# Reading the interface of a minibinder for an IPExxxVDY family protein

The starting design is a helical minibinder of 93 residues, set against an IPExxxVDY family protein from Flavobacteriales.

Target sequence: MAELLLYDDWIDFHLIGVNSSFNTSTQFIFHLNSTFDTRFQRINDLDIWLDDHTYYFETYEWLDEANKIDYHIIKNTPNQSDSQKNEVDLSNLFKESIILVPNYKDCNYIVKVSGWEDGIQNLPLPFVEKDFIKKIKKIEIDLIGVADRLVF

Starting binder: SQSERLLWKRVDFANLDQLEPYRQVMYFKRAFRILGQALKADPGNEEARERLRELFERAKAFVDAAKSDSPEAEAQKQEAKRIVEAIIAVLEQ

Predicted complex (target, then binder):
Amino acid sequence: MAELLLYDDWIDFHLIGVNSSFNTSTQFIFHLNSTFDTRFQRINDLDIWLDDHTYYFETYEWLDEANKIDYHIIKNTPNQSDSQKNEVDLSNLFKESIILVPNYKDCNYIVKVSGWEDGIQNLPLPFVEKDFIKKIKKIEIDLIGVADRLVF
Amino acid sequence: SQSERLLWKRVDFANLDQLEPYRQVMYFKRAFRILGQALKADPGNEEARERLRELFERAKAFVDAAKSDSPEAEAQKQEAKRIVEAIIAVLEQ
């Protein structure tokens, strides 16, 4: 799979970790849209194939046409309703939750910012640390080892 | 079920040619990444493969029609060519 995507050639985005008091994504997105006048909408879940199981992550999208910036917000933990209770027990034996970006497990949301022009890392966030947004962290994409999960 | 890669089912090409050229190229790139991930997860997903073939036709048509009459238009053409080449590489596997 790495050969199909050529990781360095396809990384055209930067990542931000967010810690929000709203662990329910619909609440987080509703308050984000109303407080910061963003227009995130739910799209189909991001799916990750790992250890013979598919994990689904709630995903939201806002295409800011005025600034030519594409925003995605992905919940950092998988959708619990898609977990099959009767799956193989290997993951239960160690009981580690799958985290989309494991190095940032204290962030419940991952923000992907992409655009057409050079200077992708300078593309702005449409929100700040305030109220339900407790912390915003820049993610060092070269150091997380799972950047290919966000190539979508 | 075979629908575990949910994003690939939303890849469609309706009204794509009505978008600004830069948006078309960004959509080609996103669609390629989504369809590529779906085929990695299930190489036998013929529905995703057919959508990848349609993406190839649309991206190739964009490249063939590109005029390259500005630095921006040239960059758009070159990125679309890169996407076409990547699609071919996936389809030939």

The binder's first helix and the loop before it lie against the target's Asn44, Leu46 and Asp47. Its second helix runs past the target's Glu65, Asp70, Trp10 and Asp12 and the C-terminal Val151 and Phe152. Its fourth helix rests on the target's Trp10 and Trp116.

All structures and binding outcomes here are computed, not measured. Each candidate makes replacements in the incumbent, the best binder so far, and is compared with it.

## 1. Position 33

Arg33, in the second helix, forms a salt bridge with the target's Asp12, touches Val151, hydrogen-bonds to Phe152's backbone and sits near the positive Lys112. Is the target predicted to be bound less tightly with leucine in place of Arg33?

Prediction: No, far more tightly, and this candidate becomes the incumbent. Leu33 packs against the target's Tyr7, Trp10 and Val151, while the binder's Arg5 and Leu6 gain backbone hydrogen bonds. This nonpolar patch probably suits a hydrocarbon side chain better than a charge.

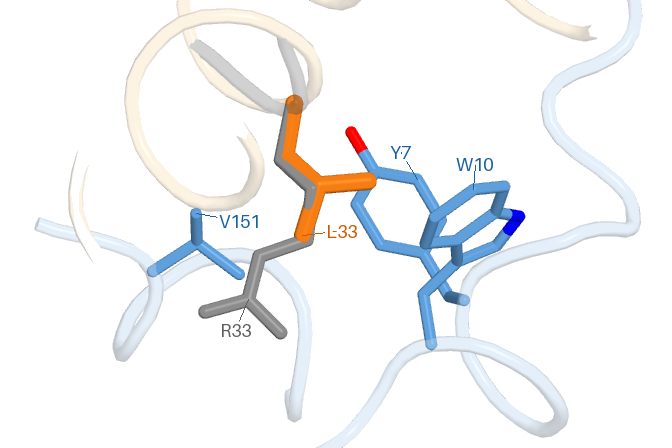
Leucine in place of Arg33 beside Tyr7, Trp10 and Val151, with the old side chain gray, the new one orange and target residues blue. Throughout, dashed lines are the polar contacts of just the one model drawn; some don't hold up in repeat predictions, and the text doesn't count them.

## 2. Position 10

Arg10, in the first helix, leans on the target's Asn44. Is leucine in place of Arg10 expected to make the binder stickier?

Prediction: No, likely less sticky. Leu10 finds no lasting partner, and the binder's Arg5 loses hydrogen bonds to the target's Asp47 and Asp148. Leucine may be too short and nonpolar for this polar edge.

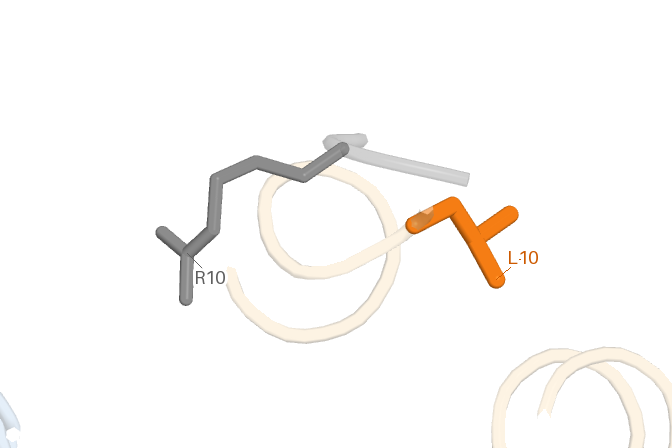
Leucine in place of Arg10, with no target residue near enough to draw.

## 3. Position 75

Ala75, in the fourth helix, only grazes the target's Trp116. Does serine in place of Ala75 hurt or help predicted binding?

Prediction: Neither, and the incumbent stays. Serine makes the same glancing contact, so its hydroxyl seems to add little.

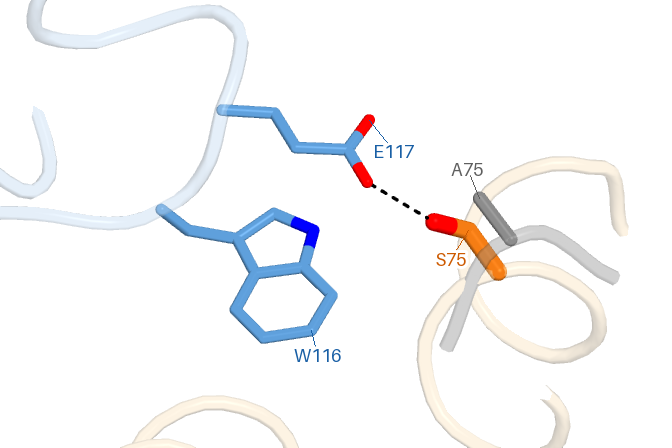
Serine in place of Ala75 near the target's Trp116 and Glu117.

## 4. Positions 30 and 32

In the second helix, Arg30 rests on the target's Phe152 and Phe32 on its Trp10. Do leucine in place of Arg30 and tyrosine in place of Phe32 sacrifice predicted binding strength?

Prediction: Yes, a great deal, and the binder has no reliable placement. Losing arginine's reach or pushing a hydroxyl into nonpolar packing could be responsible, but the two effects cannot be separated.

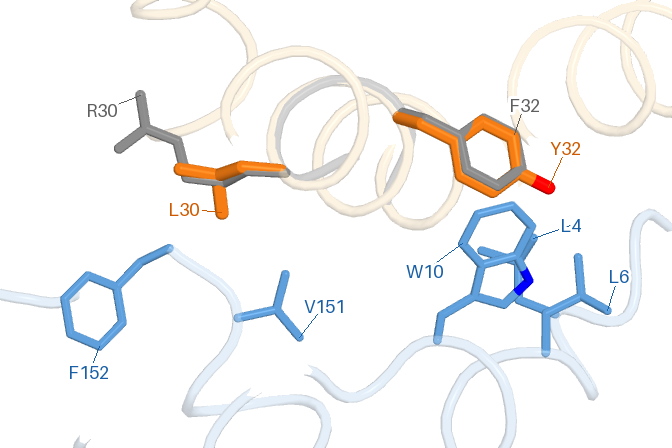
Leucine in place of Arg30 and tyrosine in place of Phe32, overlaid on the earlier pose near the target's Trp10, Val151 and Phe152.

## 5. Position 22

Tyr22, in the second helix, hydrogen-bonds to the target's Glu65 and lies against Lys68 and Trp116. Is asparagine in place of Tyr22 a predicted gain, a loss or neutral for binding?

Prediction: A large loss, with no trustworthy pose. Asparagine can form hydrogen bonds, but it probably lacks the reach and broad packing surface of an aromatic ring.

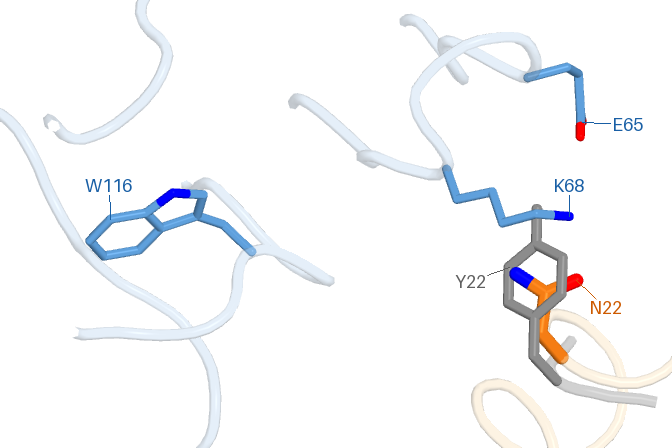
Asparagine in place of Tyr22, with the target's Glu65, Lys68 and Trp116.

## 6. Positions 79 and 90

In the fourth helix, Glu79 rests on the target's Trp116 and Val90 brushes its Leu4. Is the modelled grip looser with leucine in place of Glu79 and alanine in place of Val90?

Prediction: Yes, looser. Leu79 still meets the target's Trp116, and Ala90 skims Tyr7. Farther away, the binder's Arg5 and Leu6 lose hydrogen bonds to the target's Asp47. The local contacts do not explain this or single out either replacement.

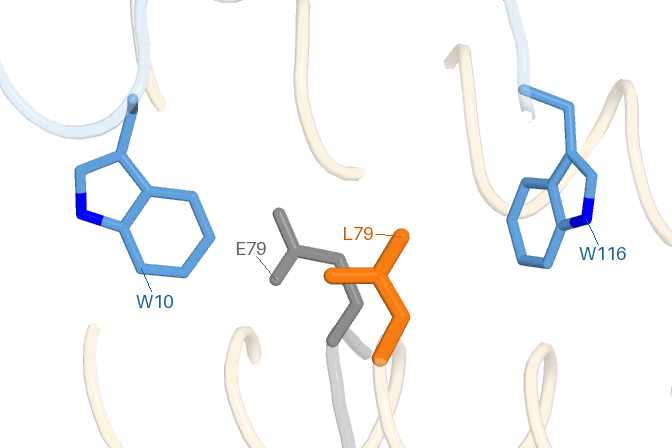
Leucine in place of Glu79, with the target's Trp10 and Trp116.

## 7. Position 37

Gln37, in the second helix, touches the target's Tyr7 and hydrogen-bonds to it and to Asp148's backbone. Is leucine in place of Gln37 expected to make the binder stickier?

Prediction: Yes, likely stickier, and this candidate becomes the incumbent. Leu37 packs on the target's Tyr7 and Val151, and the binder's Arg5 gains contacts with the target's Ile48 and Arg149. Extending the nonpolar surface one turn from Leu33 apparently outweighs the lost hydrogen bonds.

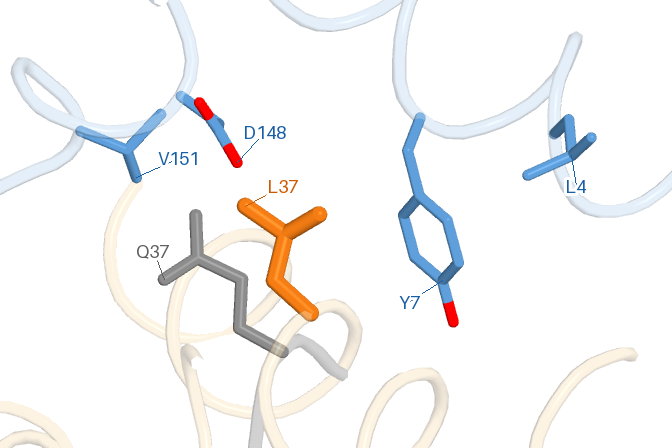
Leucine in place of Gln37 among the target's Leu4, Tyr7, Asp148 and Val151.

## 8. Position 40

Lys40, another turn along, lies against the target's Tyr7. Does phenylalanine in place of Lys40 hurt or help predicted binding?

Prediction: It hurts. The ring meets the target's Ala2 and Glu3 instead, and the binder's Leu6 loses its hold on the target's Asp47. Lysine's flexible chain may fit beside Tyr7 more easily than a rigid ring.

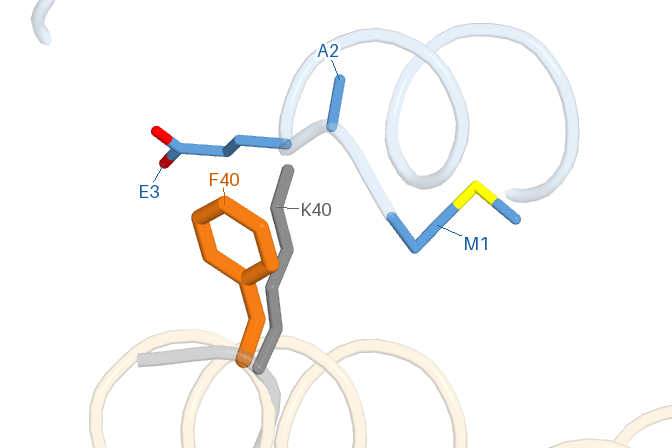
Phenylalanine in place of Lys40 beside the target's Met1, Ala2 and Glu3.

## 9. Positions 7 and 26

Leu7, in the first helix, packs on the target's Phe152, while Met26, in the second, only skims Asp70, Ser114 and Gly115. Do valine in place of Leu7 and arginine in place of Met26 sacrifice predicted binding strength?

Prediction: No, strength improves, and both replacements enter the incumbent. Val7 keeps the contact with the target's Phe152. Arg26 forms a salt bridge with the target's Asp70 and a hydrogen bond to Lys68's backbone. That charge pairing is a plausible cause, though neither replacement is tested alone.

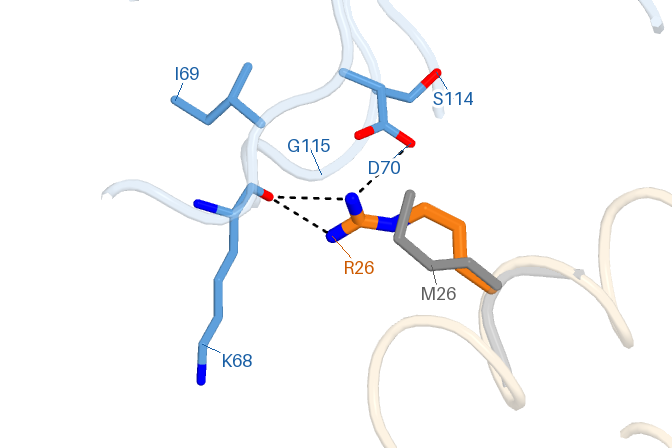
Arginine in place of Met26 near the target's Lys68, Ile69, Asp70, Ser114 and Gly115.

## 10. Position 37

Leu37 sits against the target's Tyr7 and Val151. Is alanine in place of Leu37 a predicted gain, a loss or neutral?

Prediction: A large loss. Ala37 keeps no consistent contact, the binder shifts, and its Gln2, Glu4 and Arg5 lose contacts. Being nonpolar seems insufficient without the bulk to reach the patch.

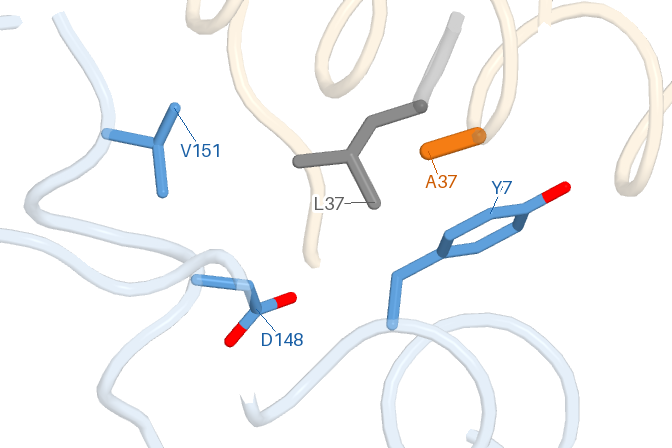
Alanine in place of Leu37, with the target's Tyr7, Asp148 and Val151.

## 11. Position 7

Val7 rests on the target's Phe152. Is the target predicted to be held less tightly with asparagine in place of Val7?

Prediction: Yes, less tightly. Asn7 hydrogen-bonds to the target's Asp47 and touches Trp49, but leaves Phe152, and the binder's Arg5 loses its bond to that same aspartate. The amide may draw this segment away from a better nonpolar fit.

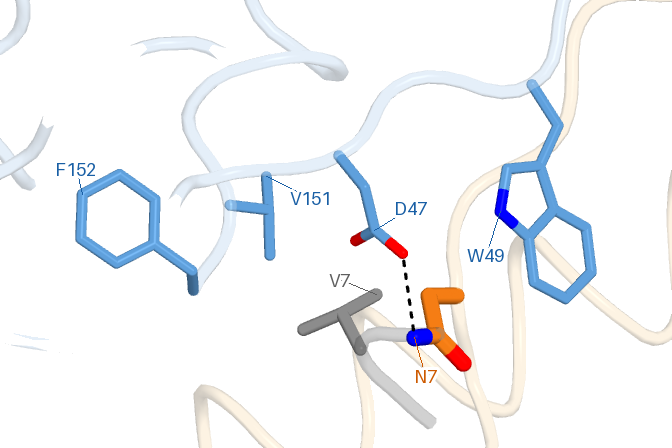
Asparagine in place of Val7 among the target's Asp47, Trp49, Val151 and Phe152.

## 12. Position 93

Gln93, the binder's C-terminal residue, brushes the target's Leu4. Is glutamate in place of Gln93 expected to make the binder stickier?

Prediction: No, likely unchanged, and the incumbent stays. Glu93 only grazes the target's first three residues, probably too loosely for its charge to matter.

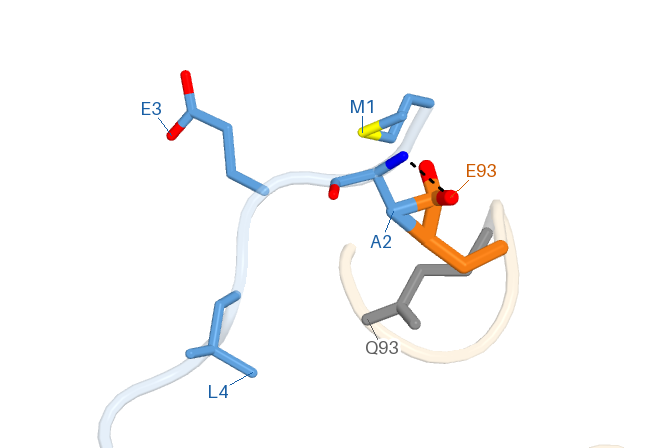
Glutamate in place of Gln93 near the target's Met1, Ala2, Glu3 and Leu4.

## 13. Positions 10 and 89

Arg10 now touches the target's Asn44 and hydrogen-bonds to Asp45's backbone, while Ala89, in the fourth helix, has no regular partner. Do glutamate in place of Arg10 and phenylalanine in place of Ala89 hurt or help predicted binding?

Prediction: They hurt. Phe89 reaches the target's Glu3 and Leu5, but Glu10 makes no stable contact. Glutamate is plausibly ill suited to this acidic stretch, and the result echoes candidate 2, though Phe89 may share the blame.

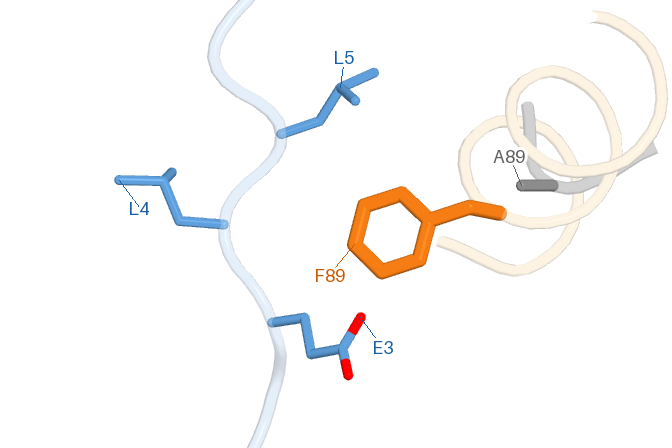
Phenylalanine in place of Ala89 beside the target's Glu3, Leu4 and Leu5.

## 14. Positions 20 and 22

Glu20, in a loop, has no lasting target contact, while Tyr22 hydrogen-bonds to the target's Glu65 and packs on Lys68. Do histidine in place of Glu20 and tryptophan in place of Tyr22 sacrifice predicted binding strength?

Prediction: No, strength is roughly preserved, and the incumbent stays. His20 remains unengaged, and Trp22 packs on both of those target residues without the hydrogen bond. Together with candidate 5, this suggests that the ring matters more than the hydroxyl.

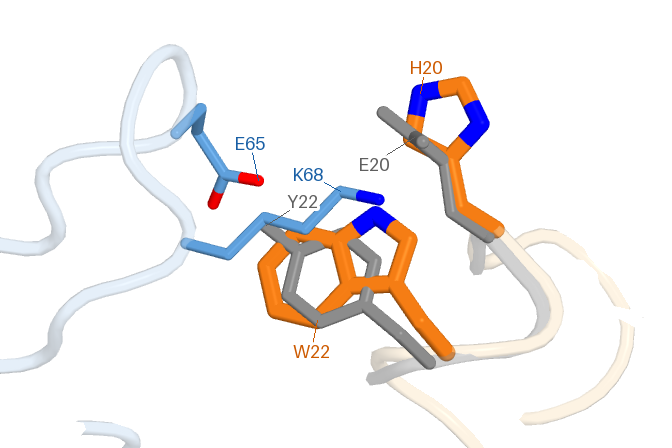
Tryptophan in place of Tyr22 and histidine in place of Glu20, with the target's Glu65 and Lys68.

## 15. Positions 30 and 37

Arg30 lies on the target's Phe152, and Leu37 on its Tyr7 and Val151. Are isoleucine in place of Arg30 and tryptophan in place of Leu37 together a predicted gain, a loss or neutral?

Prediction: A large loss. Ile30 still touches the target's Phe152, but Trp37 leaves Tyr7 to lie against Ile11, Asp148 and Val151, and the binder moves. Tryptophan may be too bulky here, although Ile30 could also contribute.

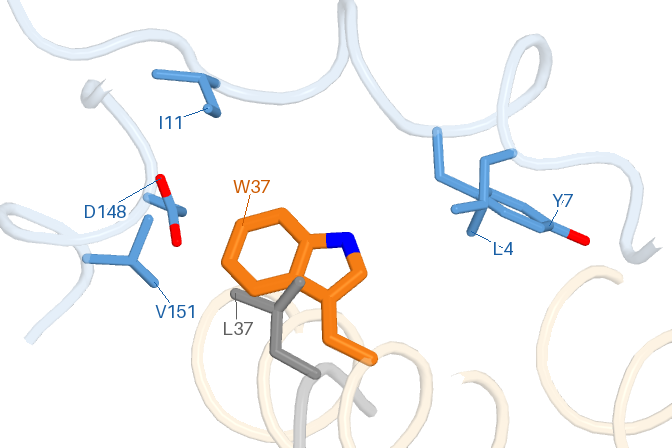
Tryptophan in place of Leu37 among the target's Tyr7, Ile11, Asp148 and Val151.

## 16. Positions 30 and 82

Arg30 contacts the target's Phe152, and Arg82, in the fourth helix, its Trp10. Is modelled binding less tight with isoleucine in place of Arg30 and histidine in place of Arg82?

Prediction: Yes, less tight. Both contacts survive, and Ile30 adds the target's Val151. However, the binder's Val7 leaves the target's Phe152, and its Glu79 nears the like-charged Asp12. Removing positive charge may be costly on this acidic target, but neither replacement is isolated.

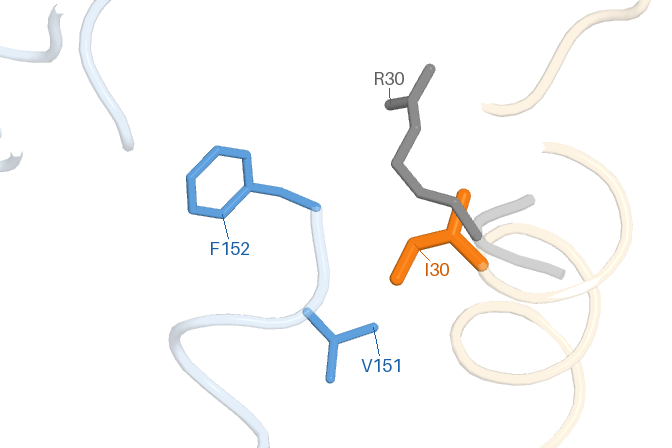
Isoleucine in place of Arg30 beside the target's Val151 and Phe152.

## 17. Position 34

Ile34, in the second helix, packs on the target's Phe152. Is glutamate in place of Ile34 expected to make the binder stickier?

Prediction: No, likely far less sticky. Glu34 hardly reaches the target's Val151 and Phe152, and the binder's Gln2, Glu4 and Arg5 lose contacts. A carboxylate probably makes a poor neighbor for these nonpolar side chains.

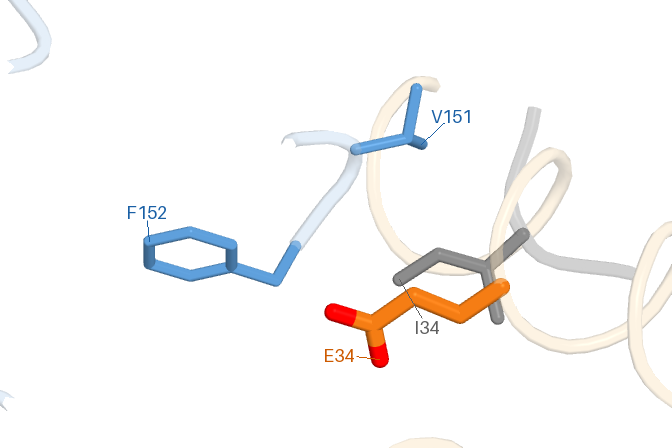
Glutamate in place of Ile34 near the target's Val151 and Phe152.

## What this target wants from a binder

The best design is candidate 9, which carries Val7, Arg26, Leu33 and Leu37. It is predicted to bind far better than the start, with a confidently modelled interface.

Final binder: SQSERLVWKRVDFANLDQLEPYRQVRYFKRAFLILGLALKADPGNEEARERLRELFERAKAFVDAAKSDSPEAEAQKQEAKRIVEAIIAVLEQ

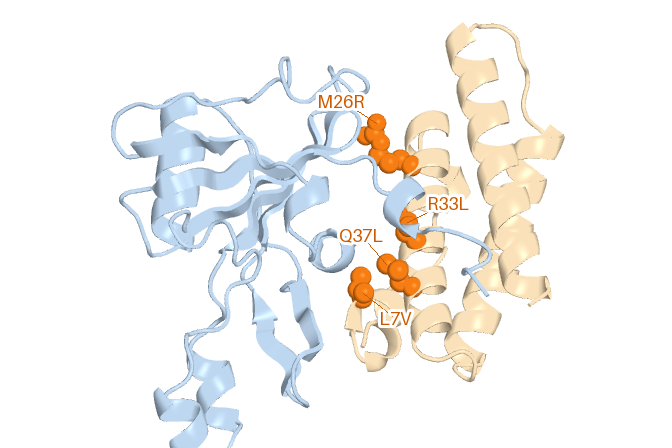
The final complex, with the target pale blue, the binder pale orange and side chains that differ from the start as orange spheres.

The predictions favor a nonpolar center over the target's Tyr7, Trp10, Val151 and Phe152. That means leucine at binder positions 33 and 37, isoleucine at 34 and a modest aliphatic side chain at 7, with Phe32 alongside. Size appears to matter at 37, where alanine fares badly, as does tryptophan in a paired replacement.

Around this center, they favor an aromatic ring at 22 and long, positive side chains: Arg10 by the target's Asn44 and Asp45, Lys40 on its Tyr7, and probably Arg26 facing its Asp70. Arg30 also seems worth keeping, though it is only ever replaced alongside another residue. The binder's N-terminal contacts, especially Arg5's hydrogen bond to the backbone of the target's Asp47, often disappear in candidates predicted to be weaker.

The predictions argue against charged or polar groups in the center, a small side chain at 22, and nonpolar replacements at 10 and 40. The modest changes tried at the fringe positions 20, 75 and 93 make little computed difference.